Mutations in a minibinder against a NADAR domain protein

The target was a NADAR domain-containing protein from Novispirillaceae.

Target sequence: MSAGAEAGAAPAVIDDFAGDYFWLSNFFPSPVEMDGALYITMENAFQAAKTLDPAARTAFETCGPDEAKMRGMAVTLRPDWEDVKVPVMEALLREKFAIPALARRLKATGTAEIVNRNVFGDTFWGITKGQGRNELGKALMRVRAGV

Starting binder: MSERAYRILLSLMQELEEFLKRQDLSPEVRKAVKKIFEKFIEFLADDPDPLSVFGSEEFIESVYEDVEELSGLLSEDDLRELLEIFESGRRRAA

Predicted starting complex, target first:
Amino acid sequence: MSAGAEAGAAPAVIDDFAGDYFWLSNFFPSPVEMDGALYITMENAFQAAKTLDPAARTAFETCGPDEAKMRGMAVTLRPDWEDVKVPVMEALLREKFAIPALARRLKATGTAEIVNRNVFGDTFWGITKGQGRNELGKALMRVRAGV
Amino acid sequence: MSERAYRILLSLMQELEEFLKRQDLSPEVRKAVKKIFEKFIEFLADDPDPLSVFGSEEFIESVYEDVEELSGLLSEDDLRELLEIFESGRRRAA
């Protein structure tokens, strides 16, 4: 049995991407390069990745991330989307977290469980009402292992 | 981050990306402007008040130095346009 001194580490679970951990959110302002184009947030890049058509992707380069999410609902999905969406998310996160300050913040979360909690019913990328796969949180934790 | 600060930051990033869409920019210029993007994010990640970055002499001098290095690669008008993006953000943050 060990007596714990308070560590300066993150909490055991990080499940709120507002406030102090907003930099974990795909809406955080961070340049992300994909296939030779620059996007102003992860959300913009990820939604653009749903199509392979370069002309269609240009609509995601300079819009706000809420608009990118809306436009992503209307794209004609690339035929392999369900097969590639997790590796695509992870590759884009590796680009975001190559920025040194963000890499340091991610490393500082130590072994904390990262949970993409949401109220919008996203049970693939997150957890809503205690249910979901948390694939964004899992991808973030995999990226953390390499920082 | 406050809603006001977030909107100013998004607007700045949108303007910088719009500048980068110019078809007459060399790969060297594109890389340098992307580096300025990353430097801005670096300061934001370290500062709990992102609008205070515009008040940082270190950040402002660093941006001007990076833009000055482009003087052999960009016209005087293009350099002024790039600086105006940052100056506009500073005025909005003030």
């Amino acid at each position: 049995m060990s007596a714990g001194a308070e560590a300066g580490a993150a909490p055991a679970v990080i499940d709120d991407f507002a406030g102090d951990y907003f930099w974990l959110s795909n809406f955080f302002p961070s340049p992300v390069e994909m296939d030779g184009a620059l996007y102003i947030t992860m959300e913009n890049a990820f939604q653009a990745a749903k199509t392979l058509d370069p002309a269609a992707r240009t609509a995601f380069e300079t819009c706000g991330p809420d608009e990118a999410k809306m436009r992503g609902m209307a794209v004609t999905l690339r035929p392999d989307w369900e097969d590639v969406k997790v590796p695509v998310m992870e590759a884009l996160l590796r680009e975001k977290f190559a920025i040194p300050a963000l890499a340091r913040r991610l490393k500082a979360t130590g072994t904390a469980e990262i949970v993409n909690r949401n109220v919008f019913g996203d049970t693939f990328w997150g957890i809503t009402k205690g249910q979901g796969r948390n694939e964004l949180g899992k991808a973030l934790m995999r990226v953390r292992a390499g920082v | 981050m406050s809603e006001r600060a977030y909107r100013i930051l998004l607007s700045l990033m949108q303007e910088l990306e719009e500048f980068l869409k110019r078809q007459d920019l060399s790969p060297e210029v594109r890389k340098a402007v992307k580096k300025i993007f990353e430097k801005f994010i670096e300061f934001l990640a370290d500062d709990p008040d992102p609008l205070s970055v515009f008040g940082s002499e270190e950040f402002i001098e660093s941006v001007y130095e990076d833009v000055e290095e482009l003087s052999g690669l960009l016209s005087e008008d293009d350099l002024r346009e790039l600086l105006e993006i940052f100056e506009s953000g500073r005025r909005r943050a003030a």

All structures and mutational effects described here were inferred from computational predictions, not measured.

The first mutant combined M1Y and K21S. Binder Met1 had grazed target Phe28, and Lys21, on helix 1, had formed a salt bridge with target Glu61. It came out behind in the prediction, so the starting binder remained the reference, the best design so far and the parent of the next mutant. Tyr1 lay against target Phe22 and Phe28, but that probably did not repay the lost charge pair.

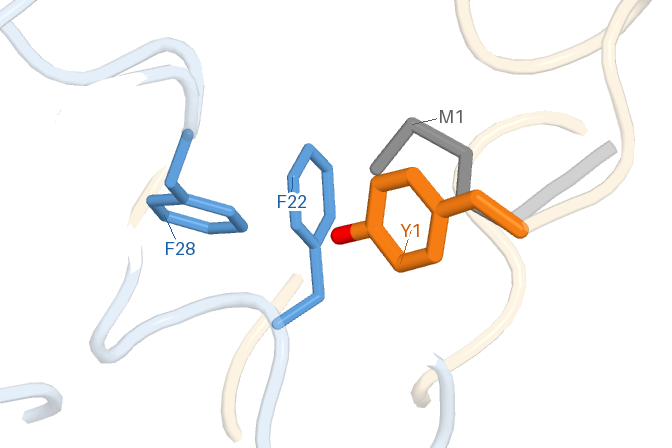
M1Y beside target Phe22 and Phe28, with the old side chain gray, the new one orange and target residues blue. The close-ups each come from a single predicted structure, whose polar contacts are dashed; the description keeps to bonds found in a majority of the models.

Next came Q14H and E38G. Binder Gln14 had touched target Ile40 and hydrogen-bonded to the Thr62 backbone, while Glu38, on helix 2, brushed target Pro31 and Ile99. The pair finished behind, with no reliable placement on the target. Histidine may have missed the hydrogen bond, or glycine loosened the helix.

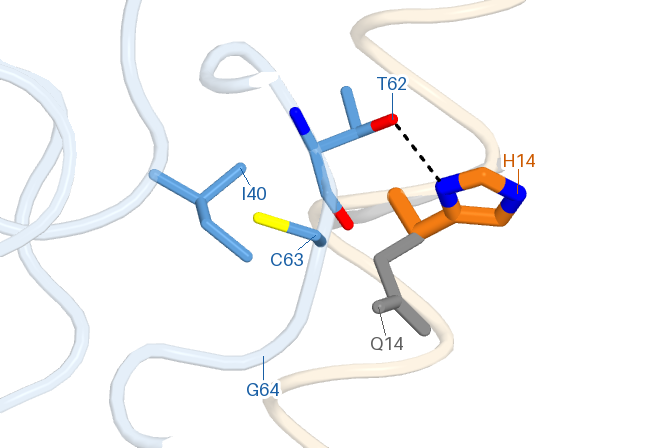
Q14H near target Ile40 and Thr62.

Y6H, Q14E, E17G and K34N changed Gln14 and three other binder contacts. Tyr6 had rested on target Phe22 and Pro29 and hydrogen-bonded to the Phe27 backbone, Glu17 had touched target Glu61 and Thr62, and Lys34 had paired with target Glu33. The prediction put this mutant behind and left its pose uncertain. Any relief of repulsion from target Glu61 was apparently outweighed.

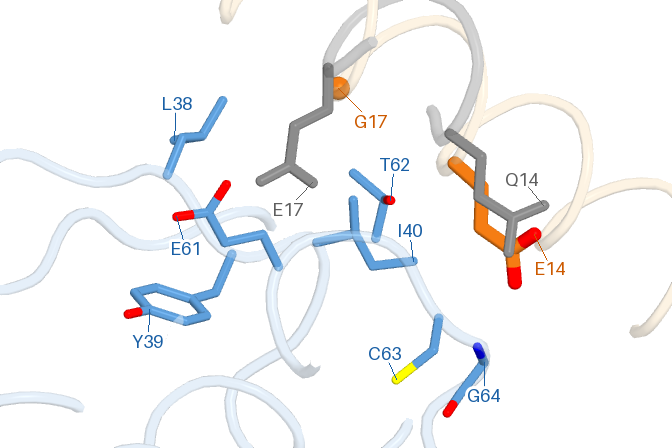
Q14E and E17G near target Ile40, Glu61 and Thr62.

Y6F removed the binder's Tyr6 hydroxyl, and E42F replaced a glutamate that had touched target Pro100 and Ala101, hydrogen-bonded to the latter's backbone and paired with target Arg104. This mutant came out far behind, without a dependable pose. Phenylalanine cannot make the glutamate's polar interactions, which may have contributed.

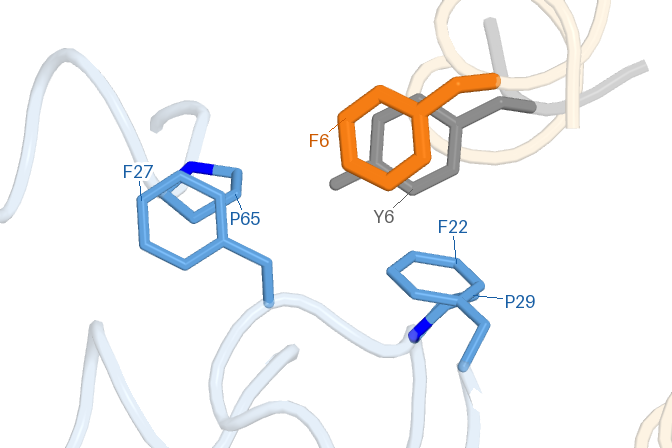
Y6F among target Phe22, Phe27, Pro29 and Pro65.

E42F was then paired with Y6I, removing the ring that had lain on target Phe22 and Pro29. The result was again far behind, its pose unresolved. The shared E42F was a plausible cause, but both mutants also lacked Tyr6.

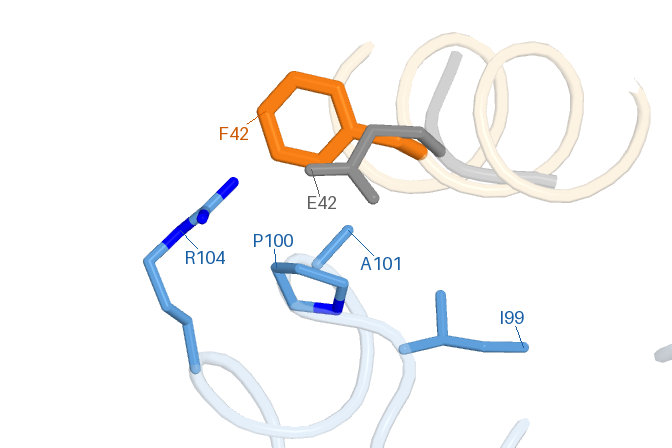
E42F near target Pro100, Ala101 and Arg104.

Q14P and E17R on helix 1 accompanied I41V and A45S on helix 2. Binder Ile41 had contacted target Ser30, Pro31, Ile99 and Leu102, and Ala45 had sat against target Ala101 and Arg105. The mutant fell far behind and could not be placed reliably. Proline, which interrupts helical hydrogen bonding, was a natural suspect.

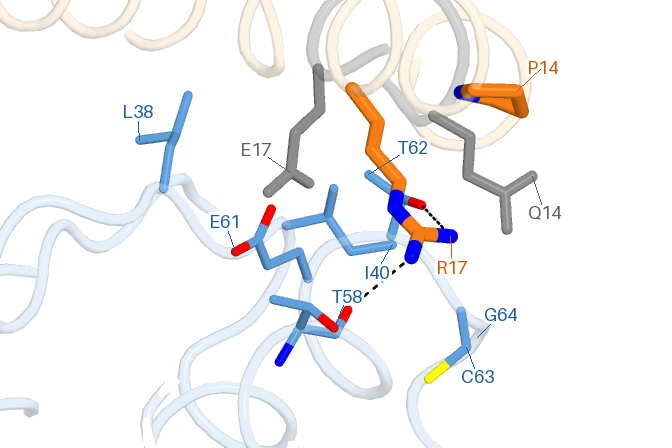
E17R and Q14P near target Ile40, Glu61 and Thr62.

Q14L, K21N, I41M and A45E replaced the binder's polar links to target Thr62 and Glu61 and lengthened two side chains facing target Leu102 and Ala101. This set also landed far behind. With no trustworthy pose, crowding along helix 2 and the lost salt bridge remained only possibilities.

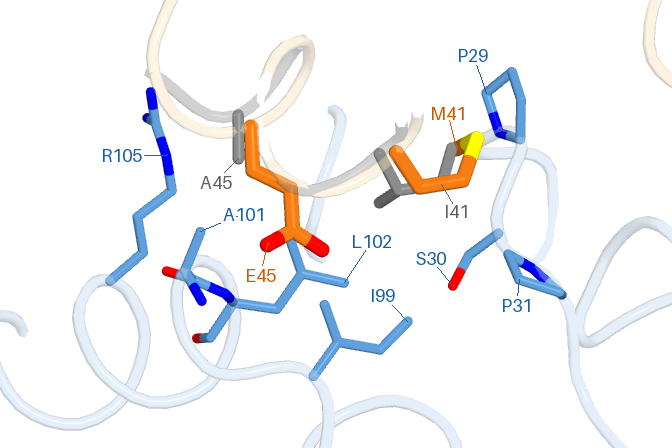
I41M and A45E, laid onto the reference pose, near target Ile99, Leu102 and Arg105.

M13V, K34Y, E42L and A45Q followed. Binder Met13 had spanned target Pro29, Ser30, Pro31 and Ile40, while Lys34 and Glu42 supplied salt bridges and Ala45 a close contact. The mutant trailed far behind, its position uncertain, perhaps because it gave up both charge pairs along with methionine's reach.

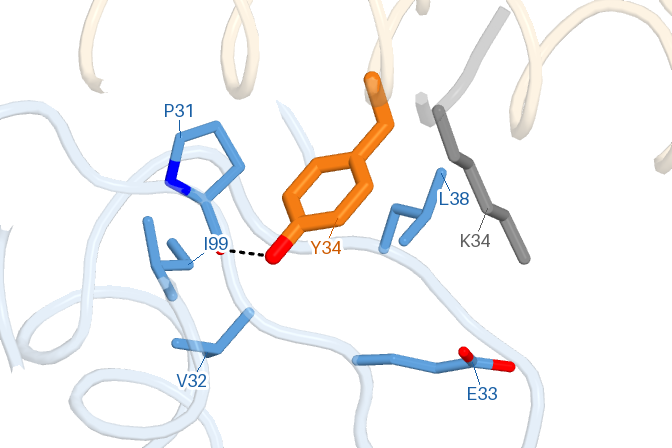
K34Y near target Pro31 and Glu33.

F37L and I41V trimmed two hydrophobic side chains on helix 2, where Phe37 had touched target Pro31 and Leu38, and Ile41 the patch around target Ile99. This mutant came out ahead and became the reference. Leu37 kept target Pro31, and Val41 kept target Ser30, Ile99 and Leu102. Smaller residues may have let the helix settle better, though the contacts alone did not explain the gain.

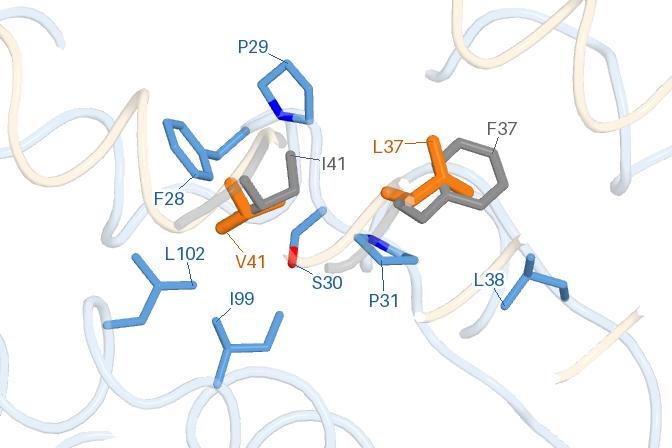
I41V and F37L facing target Pro31, Leu38, Ile99 and Leu102.

On that background came L10I, Q14L, E38L and E42D. Binder Leu10 had touched target Ile40 and Pro65, Gln14 still hydrogen-bonded to target Thr62, Glu38 met target Ile99, and Glu42 met target Pro100 and Ala101. The prediction placed this mutant far ahead, and all four mutations entered the reference. The binder shifted, setting Ile10 on target Pro29 and Pro65, Leu14 on target Ile40, Thr62 and Cys63, and its own Leu38 on target Pro31 and Ile99. Asp42 formed a salt bridge with target Arg105, and Lys21 paired again with target Glu61, although binder Met13 lost contacts. Better nonpolar coverage flanked by charge pairs probably helped, but no single mutation could be credited.

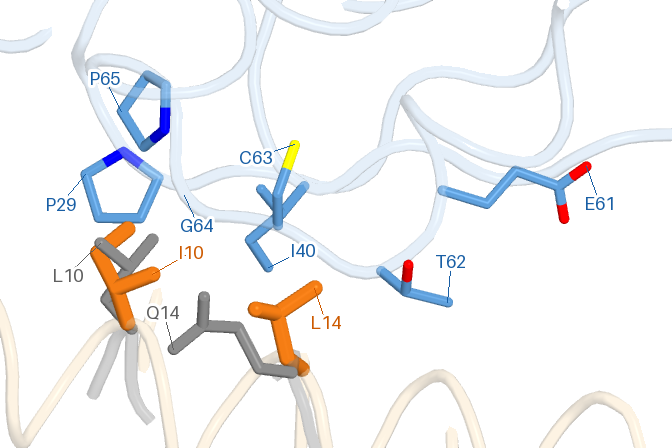
Q14L and L10I near target Pro29, Ile40, Thr62 and Pro65.

E18R changed a binder residue with no steady partner, while A45M enlarged one now resting on target Trp23 and Arg105. Together they came out behind. Met45 reached target Phe28, Ala101 and Leu102, but Asp42 lost its salt bridge to target Arg105, suggesting that the added bulk displaced a useful neighbor.

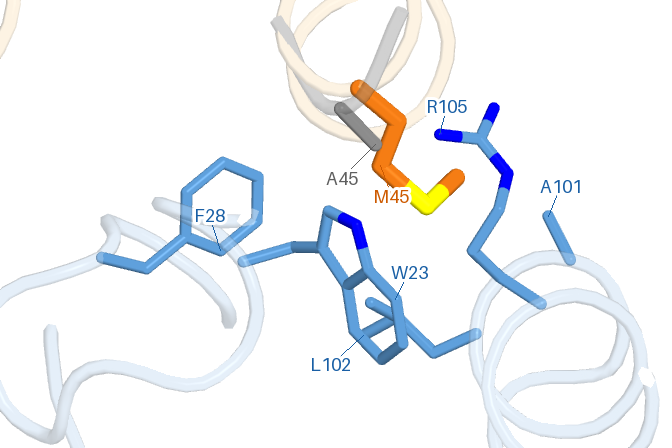
A45M among target Trp23, Phe28, Leu102 and Arg105.

A45M returned with L38S, which replaced the leucine covering target Pro31 and Ile99. This combination ended far behind and had no credible pose. The steeper fall than in the previous mutant suggested that a small polar residue suited binder position 38 poorly.

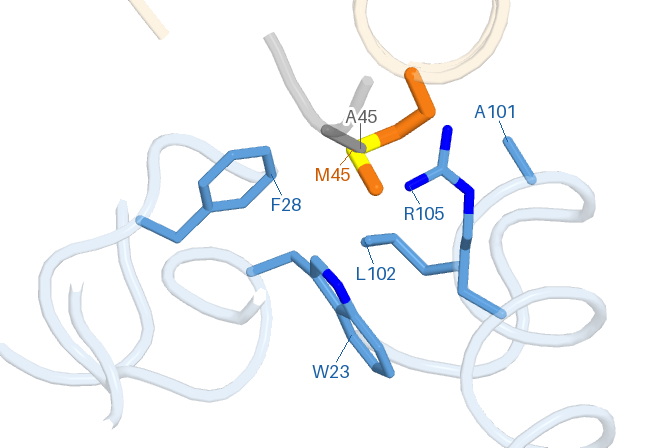
A45M near target Trp23, Ala101 and Arg105.

S11D, M13L and D46R were also tried with A45M. Binder Ser11 had no consistent contact, Met13 touched target Pro29, and Asp46 paired with target Arg105. The mutant came out far behind. Leu13 kept the proline contact, but binder positions 42 and 46 both lost their salt bridges to target Arg105, a likely cost of bulk and positive charge beside it.

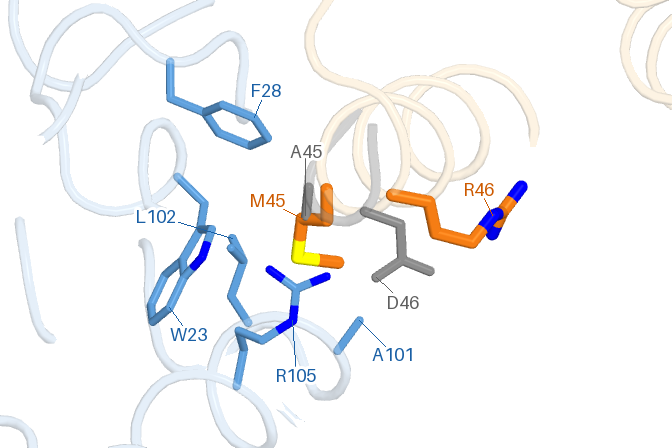
A45M and D46R near target Trp23, Leu102 and Arg105.

E17P, L38M, A45N and P48A came together. Binder Glu17 had lain on target Leu38 and Ile40, and loop residue Pro48 on target Gly19 and Phe22, while the other two sites belonged to helix 2's contact face. The prediction left this mutant far behind. In a shifted pose, Pro17 only grazed target Glu61, Met38 lost target Pro31, Asn45 made only a backbone hydrogen bond to target Arg105, and Ala48 had no steady partner. Thinner packing and a proline-distorted helix could both have mattered.

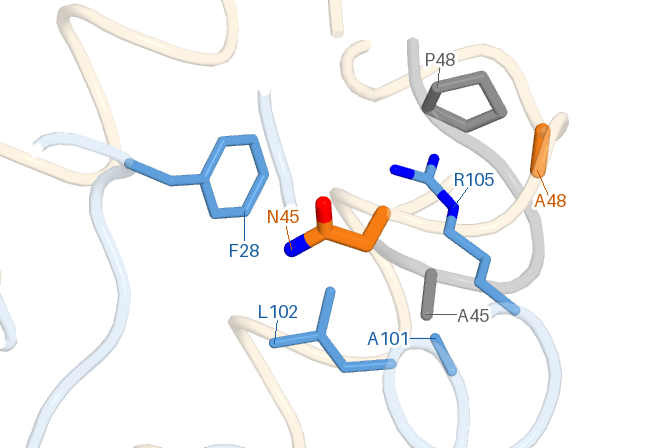
A45N and P48A, with the reference binder laid onto the new pose, and target Phe28, Leu102 and Arg105.

L14M and L38Q replaced the binder leucines covering target Ile40 and Ile99, respectively. The pair dropped far behind, with no well-defined pose. Flexible methionine and polar glutamine may have matched these nonpolar patches less well.

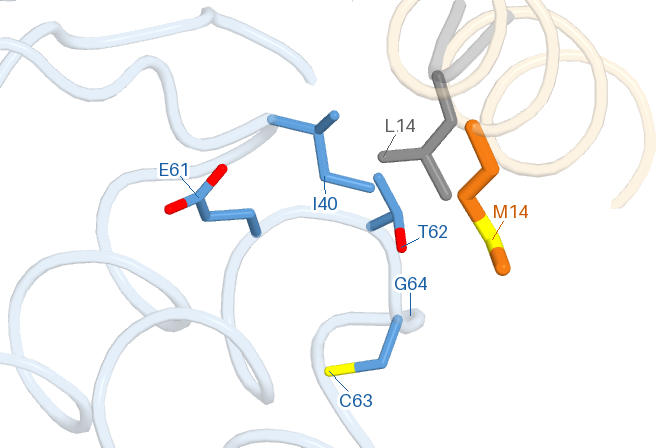
L14M near target Ile40, Thr62 and Cys63.

K21E reversed the charge paired with target Glu61, and V41A shortened the valine touching target Phe28, Ser30 and Leu102. This mutant finished far behind. Glu21 sat near the like-charged target Glu61, and Ala41 reached only target Ser30, so repulsion and underpacking were both plausible.

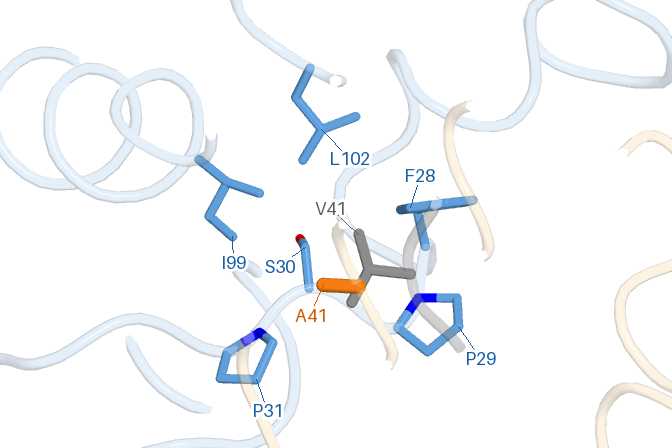
V41A facing target Phe28, Ser30 and Leu102.

M1L, E3M, Y6R and L20Y altered the binder's amino end and helix 1. Met1 had touched target Phe22, Glu3 sat near the like-charged target Asp66, and Leu20 skimmed target Leu38. Tyr6 lay on target Phe22 and Pro65, still hydrogen-bonded to the Phe27 backbone. The mutant came out far behind, lacking a reliable pose. Losing the aromatic ring was a reasonable but unisolated explanation.

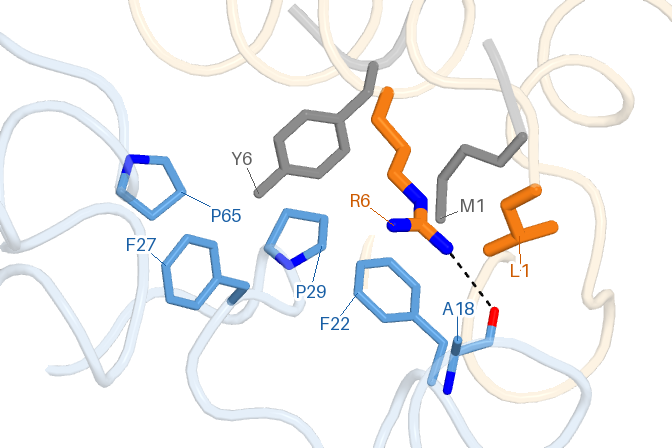
Y6R and M1L near target Phe22, Phe27 and Pro65.

V41L and A45V modestly enlarged the binder residues facing target Leu102 and Trp23, respectively. The prediction put the pair far behind. Both new side chains touched target Phe28 and Leu102, yet Asp42 lost target Ala101 and Tyr6 lost target Pro65. Extra volume may have disturbed the seating of both helices.

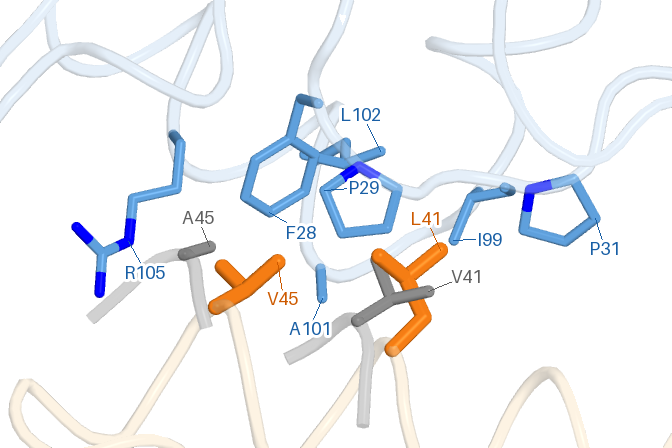
V41L and A45V near target Phe28, Ala101 and Leu102.

The best design overall carried L10I, Q14L, F37L, E38L, I41V and E42D. It came out far ahead of the start, with a confidently predicted interface.

Final binder: MSERAYRILISLMLELEEFLKRQDLSPEVRKAVKKILLKFVDFLADDPDPLSVFGSEEFIESVYEDVEELSGLLSEDDLRELLEIFESGRRRAA

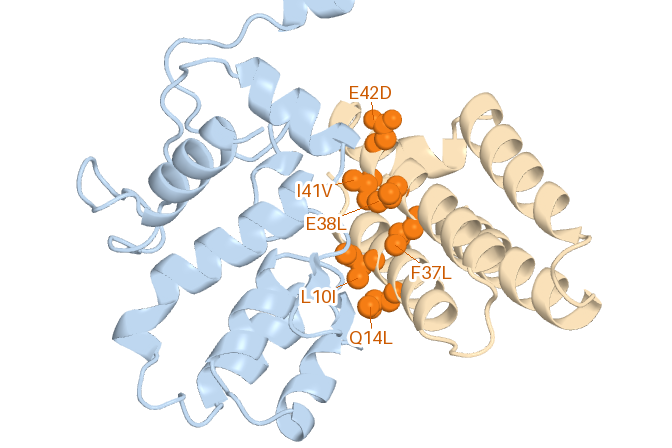
The final complex, with the target pale blue, the binder pale orange and side chains that differ from the start as orange spheres.

The predictions favored a closely fitted hydrophobic face edged by complementary charges. On helix 1, that meant Tyr6 against target Phe22 and the Phe27 backbone, and aliphatic Ile10 and Leu14 over target Pro29, Pro65 and Ile40. On helix 2, it meant leucines at 37 and 38 around target Pro31, a compact valine at 41 against target Phe28 and Leu102, and a small alanine at 45 beside target Trp23. At the edges, binder Arg7 and Lys21 met target Asp66 and Glu61, while binder Asp42 and Asp46 shared target Arg105. The predictions disfavored prolines within helix 1, replacing Tyr6, polar residues at 38, alanine or leucine in place of Val41, anything larger than alanine at 45, and charge reversal at 21 or 46, though each of these was tested only alongside other mutations.